User: What chemical problem does a binder face on this DUF2461 domain-containing protein from Actinomycetes? The starting design is a 66-residue minibinder.

Target: MSRRFSGWPVTAFDVLLELDGDPPAAVREDCREDREQLVRAPMIALLQDLADADDDYDDFTVEGYVSPYYGRWQHQYATIRIARYVAIDLAFDLDGLRLSARWWPADADQRDRYRAAVDDNRSGSELADIVVTLQRRGCRISGDLMKRTPRDYCADHPRGELLRRRSLICELPLGCEEWLHTPEVVERVLAAAAELEPLTSWLATHVALHQPARSGRRLNP

Starting binder: MKVSPQKVYKLIRFLRHNGYDEAAERILSYAKQRGFDEELRKVVEEVAESVDDEEVKAVLYAFLAS

The predicted pose of the binder on its target:
Amino acid sequence: MSRRFSGWPVTAFDVLLELDGDPPAAVREDCREDREQLVRAPMIALLQDLADADDDYDDFTVEGYVSPYYGRWQHQYATIRIARYVAIDLAFDLDGLRLSARWWPADADQRDRYRAAVDDNRSGSELADIVVTLQRRGCRISGDLMKRTPRDYCADHPRGELLRRRSLICELPLGCEEWLHTPEVVERVLAAAAELEPLTSWLATHVALHQPARSGRRLNP
Amino acid sequence: MKVSPQKVYKLIRFLRHNGYDEAAERILSYAKQRGFDEELRKVVEEVAESVDDEEVKAVLYAFLAS
Repeated sequence: MSRRFSGWPVTAFDVLLELDGDPPAAVREDCREDREQLVRAPMIALLQDLADADDDYDDFTVEGYVSPYYGRWQHQYATIRIARYVAIDLAFDLDGLRLSARWWPADADQRDRYRAAVDDNRSGSELADIVVTLQRRGCRISGDLMKRTPRDYCADHPRGELLRRRSLICELPLGCEEWLHTPEVVERVLAAAAELEPLTSWLATHVALHQPARSGRRLNP
Repeated sequence: MKVSPQKVYKLIRFLRHNGYDEAAERILSYAKQRGFDEELRKVVEEVAESVDDEEVKAVLYAFLAS
């Protein structure tokens, strides 16, 4: 099978190192072309290969050189939209590659549906099992968390910690190894995305009600 | 024995963050010119011997032991 993504070149790290910290505007401008060619273009190729492998991944954006939402110049982000406020995020930087399943920013209607789904014994137990499985696989669970169980639920609810979530992020680090420079990245990312799929599917089904985020593939200019 | 480019770039970043820009440049210049070969470890060792901050020196020796 033909792949567009062949790996990040080792020289991608030269560019990311130059952009580390808070680089002056002149450095950012001097690096612009190399950042696009050596860092961002490979991420675009990767997302295109993911979309070719699975139709669920065909609605994506690869963040441009300046992103107000994801931080500094030394981080390359991409987002695969699964449903409204439900996504898989990719990040590549000097610390390697990671994937996250994300339910955020989440509106009030979604939070109400989330709480109802967590309270339900069937769907709530399913989520608890998914989260435990992901944590055993090395995922770090985070997101906004209330101090107390929501008012309409018992303080000793069996899934109280999940009920307290106002958002939910599951981050799976893939590491920073020699395979980053090879097509093997594609297979590793597909495997990681498959591990996250039970969570994104649960969120799409019970919380987003399969409402579309938007349609079609996207490439930032 | 070859060295990991990823570990070398992390080491260079660490040195810059700790004010050892000249040491970082020595390692980076070698890697760009000669690649990530066993002789790079000797450059790192020379840097480690010249660094006066004991915590930075310990990180350099940990790299050499890896």

Expert: It must cover hydrophobic side chains, the target's Val10, Phe13, Leu17 and Leu94, while accommodating nearby carboxylates that are costly to strip of water. Every structure and effect on binding here is computed, with nothing measured.

User: Taking the best design so far as the parent, does Leu28Arg make a better binder?

Expert: Yes, it is predicted to bind better, and it becomes the parent. On the binder's second helix, leucine rests against target Leu17. Arginine keeps that contact and adds salt bridges to target Asp14 and Glu18, while binder Lys32 also gains one to Asp14. A long, greasy stem with a positive tip seems to suit this mixed patch.

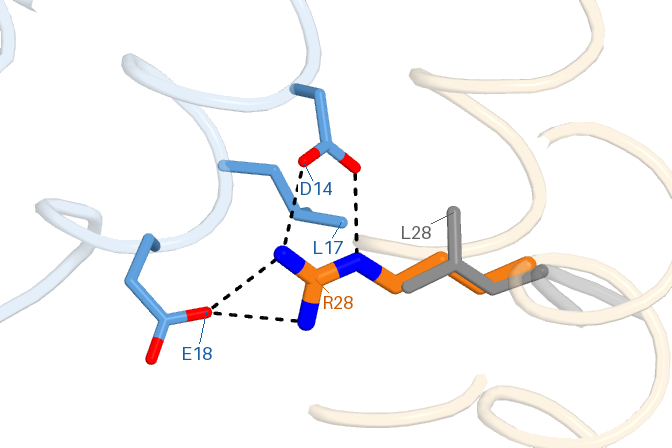
Leu28Arg, with the old side chain gray, the new one orange, and target Asp14, Leu17 and Glu18 blue. Each close-up shows one of several predicted models, with close polar atoms joined by dashes; a bond that most other predictions lack is treated as absent in the text.

User: Does Gln6Val + Tyr9Asn hurt or help?

Expert: It hurts predicted binding badly. In the parent's first helix, Gln6 hydrogen-bonds to the target's His181 and Glu177 backbone, and Tyr9 covers target Phe13, Asp14 and Leu17. The variant cannot be placed reliably, and neither replacement can be blamed alone.

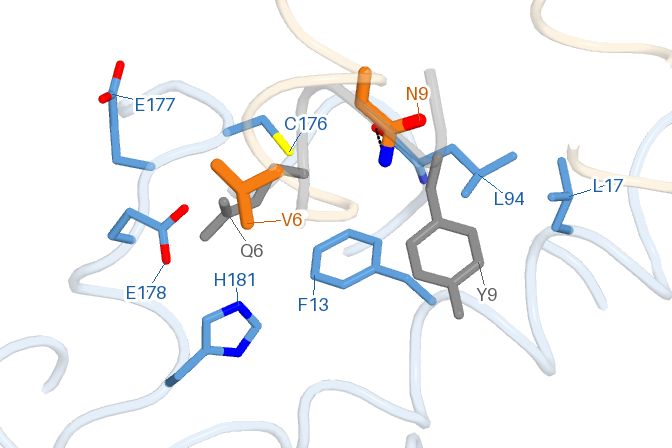
Gln6Val + Tyr9Asn, with target Phe13, Leu17, Glu177 and His181.

User: What is expected of Gln6Phe + Lys10Ser?

Expert: Binding is expected to diminish. Phenylalanine touches target Cys176 but cannot make glutamine's hydrogen bonds. Serine, also on the first helix, gives up lysine's faint contacts with target Leu94, Asp95 and Cys176. Either loss could contribute.

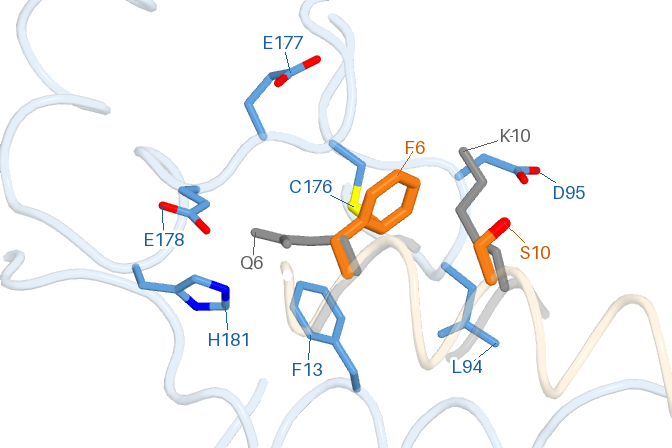
Gln6Phe + Lys10Ser, with target Leu94, Asp95, Cys176 and His181.

User: Does Arg13Tyr keep, gain or lose binding?

Expert: It is predicted to lose a great deal. Binder Arg13, on the first helix, lies against target Asp20 and Leu94 and pairs with Asp95. With tyrosine, no dependable binding arrangement emerges, plausibly because a neutral ring cannot replace a positive charge between two acids.

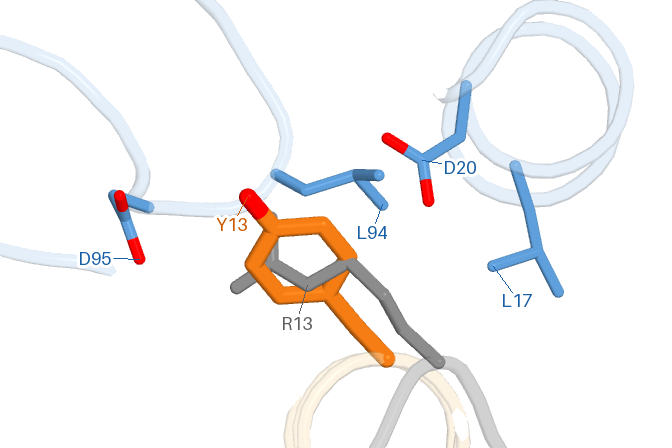
Arg13Tyr, with target Asp20, Leu94 and Asp95.

User: Up, down or flat for Gln6Phe alone?

Expert: Down, in the prediction. The ring meets target Phe13 and Cys176, but the hydrogen bonds to Glu177 and His181 and the contact with Glu178 disappear. This replacement is therefore unfavorable even without Lys10Ser, perhaps because a bulky nonpolar group fits this partly polar spot poorly.

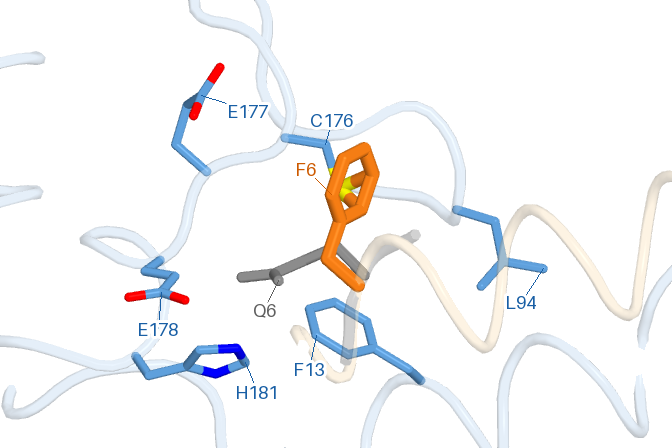
Gln6Phe, with target Phe13, Cys176, Glu177 and His181.

User: Is the Arg28Glu design a better binder than the parent?

Expert: No, it is modelled as far poorer, with no trustworthy placement. Arginine pairs with target Asp14 and Glu18, whereas glutamate would bring a negative charge toward both. Repulsion is the likely explanation.

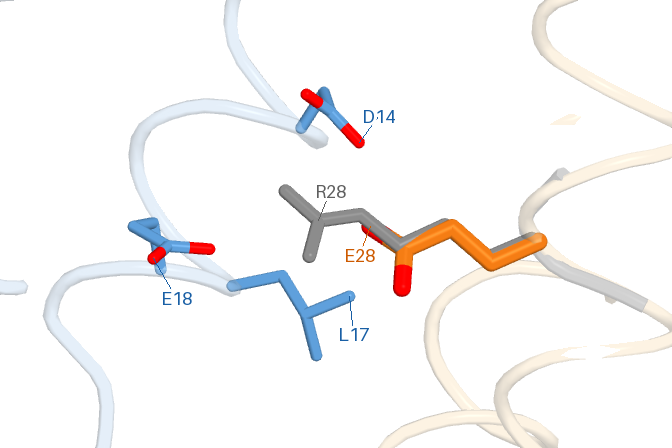
Arg28Glu laid onto the parent's pose, with target Asp14, Leu17 and Glu18.

User: Does Gln6Gly + His17Arg hurt or help?

Expert: It helps predicted binding, and both replacements enter the parent. On the first helix, Arg17 turns histidine's hydrogen bond with target Asp20 into a salt bridge. Binder Arg28 also gains packing against target Glu18. Gly6 loses glutamine's hydrogen bonds and only grazes target Phe13 and Cys176, so those bonds are dispensable in this combination. The new charge pair may outweigh their loss, but the two effects are not separated.

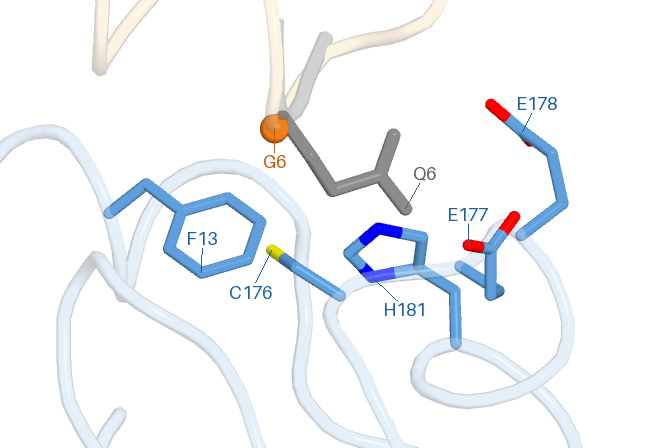
Gln6Gly, with target Phe13, Cys176, Glu177 and His181.

User: What is the expected outcome of Arg28Lys + Glu45Leu?

Expert: Weaker binding is expected. Lys28 retains contact with target Leu17 and the bridge to Glu18, but not the bridge to Asp14. Binder Arg16 also loses its hydrogen bond to the target's Leu17 backbone, and binder Lys32 its packing against Asp14. Position 45, on the third helix, makes no lasting contact either way. Arginine's broader tip may span two acids better, although Glu45Leu could also matter.

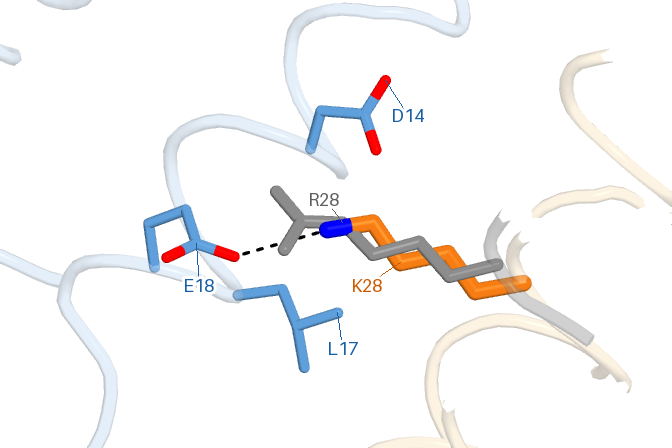
Arg28Lys, with target Asp14, Leu17 and Glu18.

User: Would Ser4Phe + Lys10Ala keep, gain or lose binding?

Expert: A loss is predicted. In a binder loop, Phe4 replaces serine's glancing contacts with packing against target Cys176, Glu177, Glu178 and His181. Ala10 only brushes target Leu94, where lysine sits snugly. That looser fit, or a ring crowding acidic residues, might cost more than the added contacts provide.

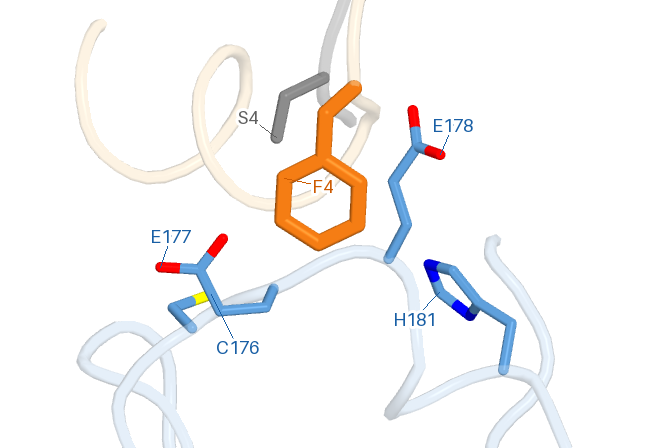
Ser4Phe, with target Cys176, Glu177, Glu178 and His181.

User: Up, down or flat for Val3Tyr + Lys32Asn?

Expert: Computed binding goes sharply down. Loop position 3 skims target Glu178 with either residue. On the second helix, Asn32 loses lysine's salt bridge and hardly reaches target Asp14. Binder Arg28 also loses its packing and Arg16 its hydrogen bond, though Pro5 gains contact with target Phe13. The missing charge is a plausible cause, but it is not isolated.

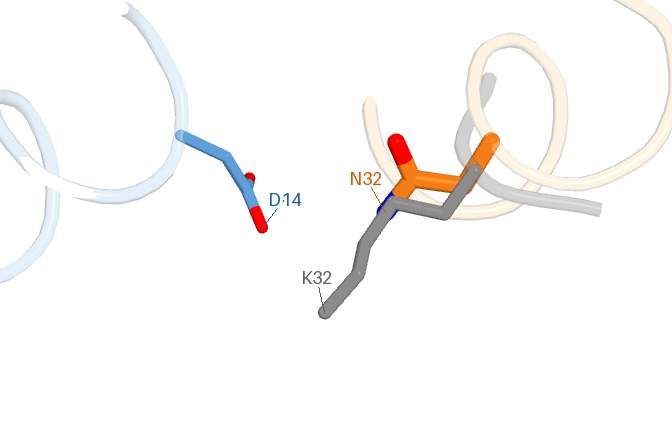
Lys32Asn, with target Asp14.

User: Does Lys10Gln + Arg34Tyr make a better binder than the parent?

Expert: Yes, in the prediction, and both are carried forward. Gln10 trades lysine's packing against target Leu94 for a hydrogen bond to that residue's backbone, a natural partner for an amide. Position 34, on the second helix, has no persistent target contact before or after. The new bond may explain the gain, though an indirect effect of Tyr34 remains possible.

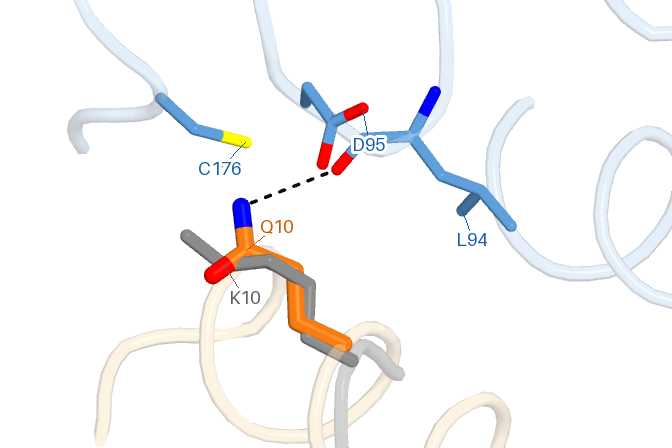
Lys10Gln, with target Leu94, Asp95 and Cys176.

User: Does Arg28Pro hurt or help?

Expert: It hurts modelled binding severely. Proline keeps none of arginine's contacts with target Asp14, Leu17 and Glu18, and binder Lys32 lets go of Asp14 too. Lacking a backbone amide hydrogen, proline may also distort the second helix. A new contact between binder Lys2 and target Glu178 does not compensate.

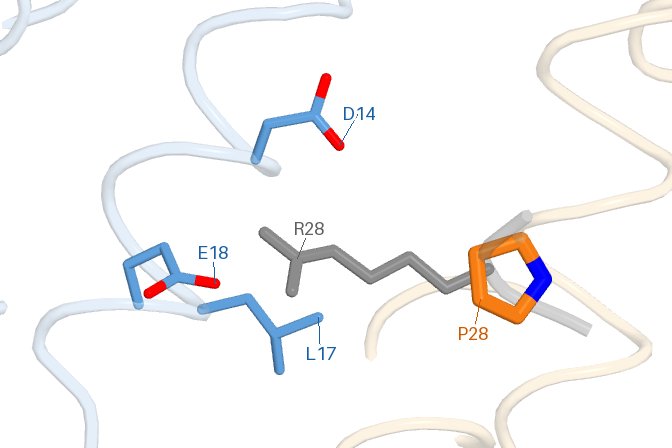
Arg28Pro, with target Asp14, Leu17 and Glu18.

User: What is expected from Arg16Lys + Arg17Leu?

Expert: Diminished binding is the prediction. Binder Arg16 lies against target Leu17, hydrogen-bonds to its backbone and pairs with Glu18, whereas lysine merely grazes Leu17. Leucine at binder position 17 forfeits the bridge to target Asp20. Both losses may count, and charge alone apparently does not preserve the contacts at position 16.

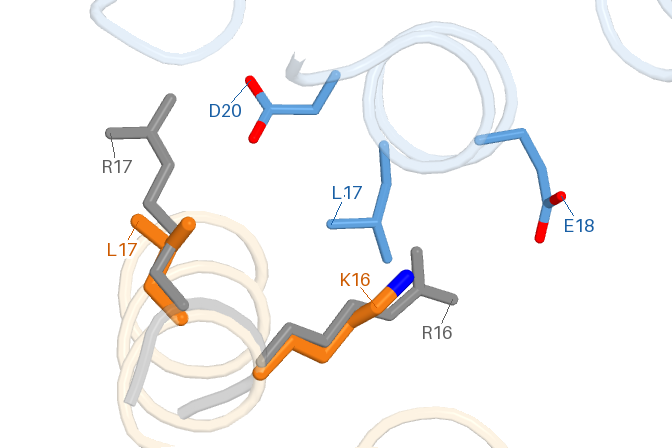
Arg16Lys + Arg17Leu, with target Leu17, Glu18 and Asp20.

User: Does Arg13Trp keep, gain or lose binding?

Expert: It is expected to lose heavily. Tryptophan contacts target Leu17, Asp20, Leu94 and Asp95 and hydrogen-bonds to Asp20, while binder Gln10 picks up target Cys176. Yet the salt bridge to Asp95 vanishes, as does binder Arg17's to Asp20. Together with Arg13Tyr, this suggests that charge matters more here than aromatic surface.

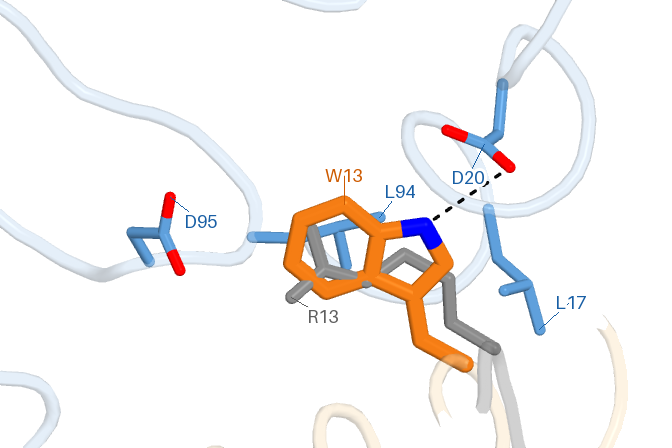
Arg13Trp, with target Leu17, Asp20, Leu94 and Asp95.

User: Up, down or flat for Tyr9Trp + Arg16Val?

Expert: Far down, by prediction. The parent's Tyr9 covers target Phe13 and Leu17 and hydrogen-bonds to Asp14. Tryptophan is larger and lacks the hydroxyl, while valine cannot reproduce Arg16's polar links to target Leu17 and Glu18. The variant has no reliable placement, so contacts cannot show which change matters more.

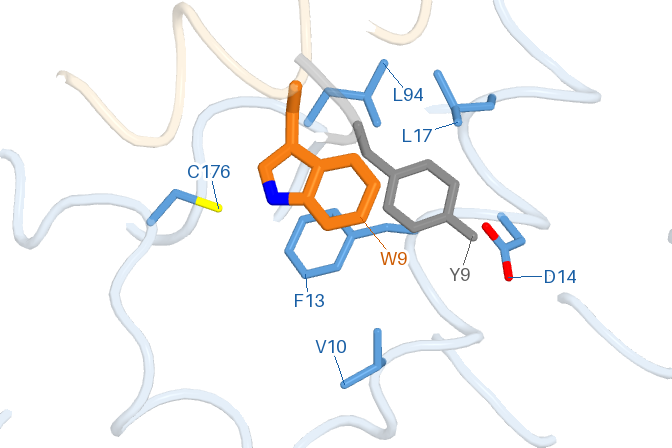
Tyr9Trp, with target Phe13, Asp14 and Leu17.

User: Which design is best overall?

Expert: The one carrying Gln6Gly + Lys10Gln + His17Arg + Leu28Arg + Arg34Tyr. It is predicted to bind far better than the start, with a confidently modelled interface.

Final binder: MKVSPGKVYQLIRFLRRNGYDEAAERIRSYAKQYGFDEELRKVVEEVAESVDDEEVKAVLYAFLAS

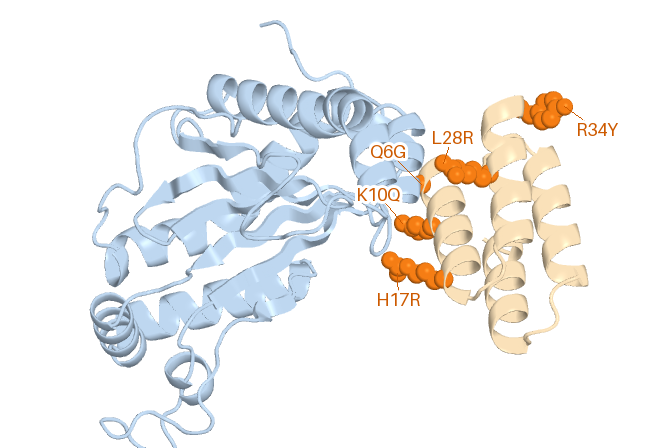
The final complex, with the target pale blue, the binder pale orange, and side chains that differ from the start as orange spheres.

User: What does this target want from a binder?

Expert: The predictions favor hydrophobic cover bordered by long, positive side chains. Binder Pro5 and Phe36 cover target Val10, Ile12 covers target Leu17, and Tyr9 spans target Phe13 and Leu17 while bonding to Asp14. Around them, binder Arg13 pairs with target Asp95, Arg16 with Glu18, Arg17 with Asp20, Lys32 with Asp14, and Arg28 with both Asp14 and Glu18. Binder position 10 accommodates an amide that reaches the target backbone, and position 6 tolerates glycine, at least alongside Arg17.

They disfavor phenylalanine at binder position 6, tyrosine or tryptophan at 13, and glutamate or proline at 28. Paired replacements also caution against disturbing Tyr9 or Lys32, or substituting lysine for Arg16 or Arg28. Extra packing appears to be a poor trade for a well-placed salt bridge.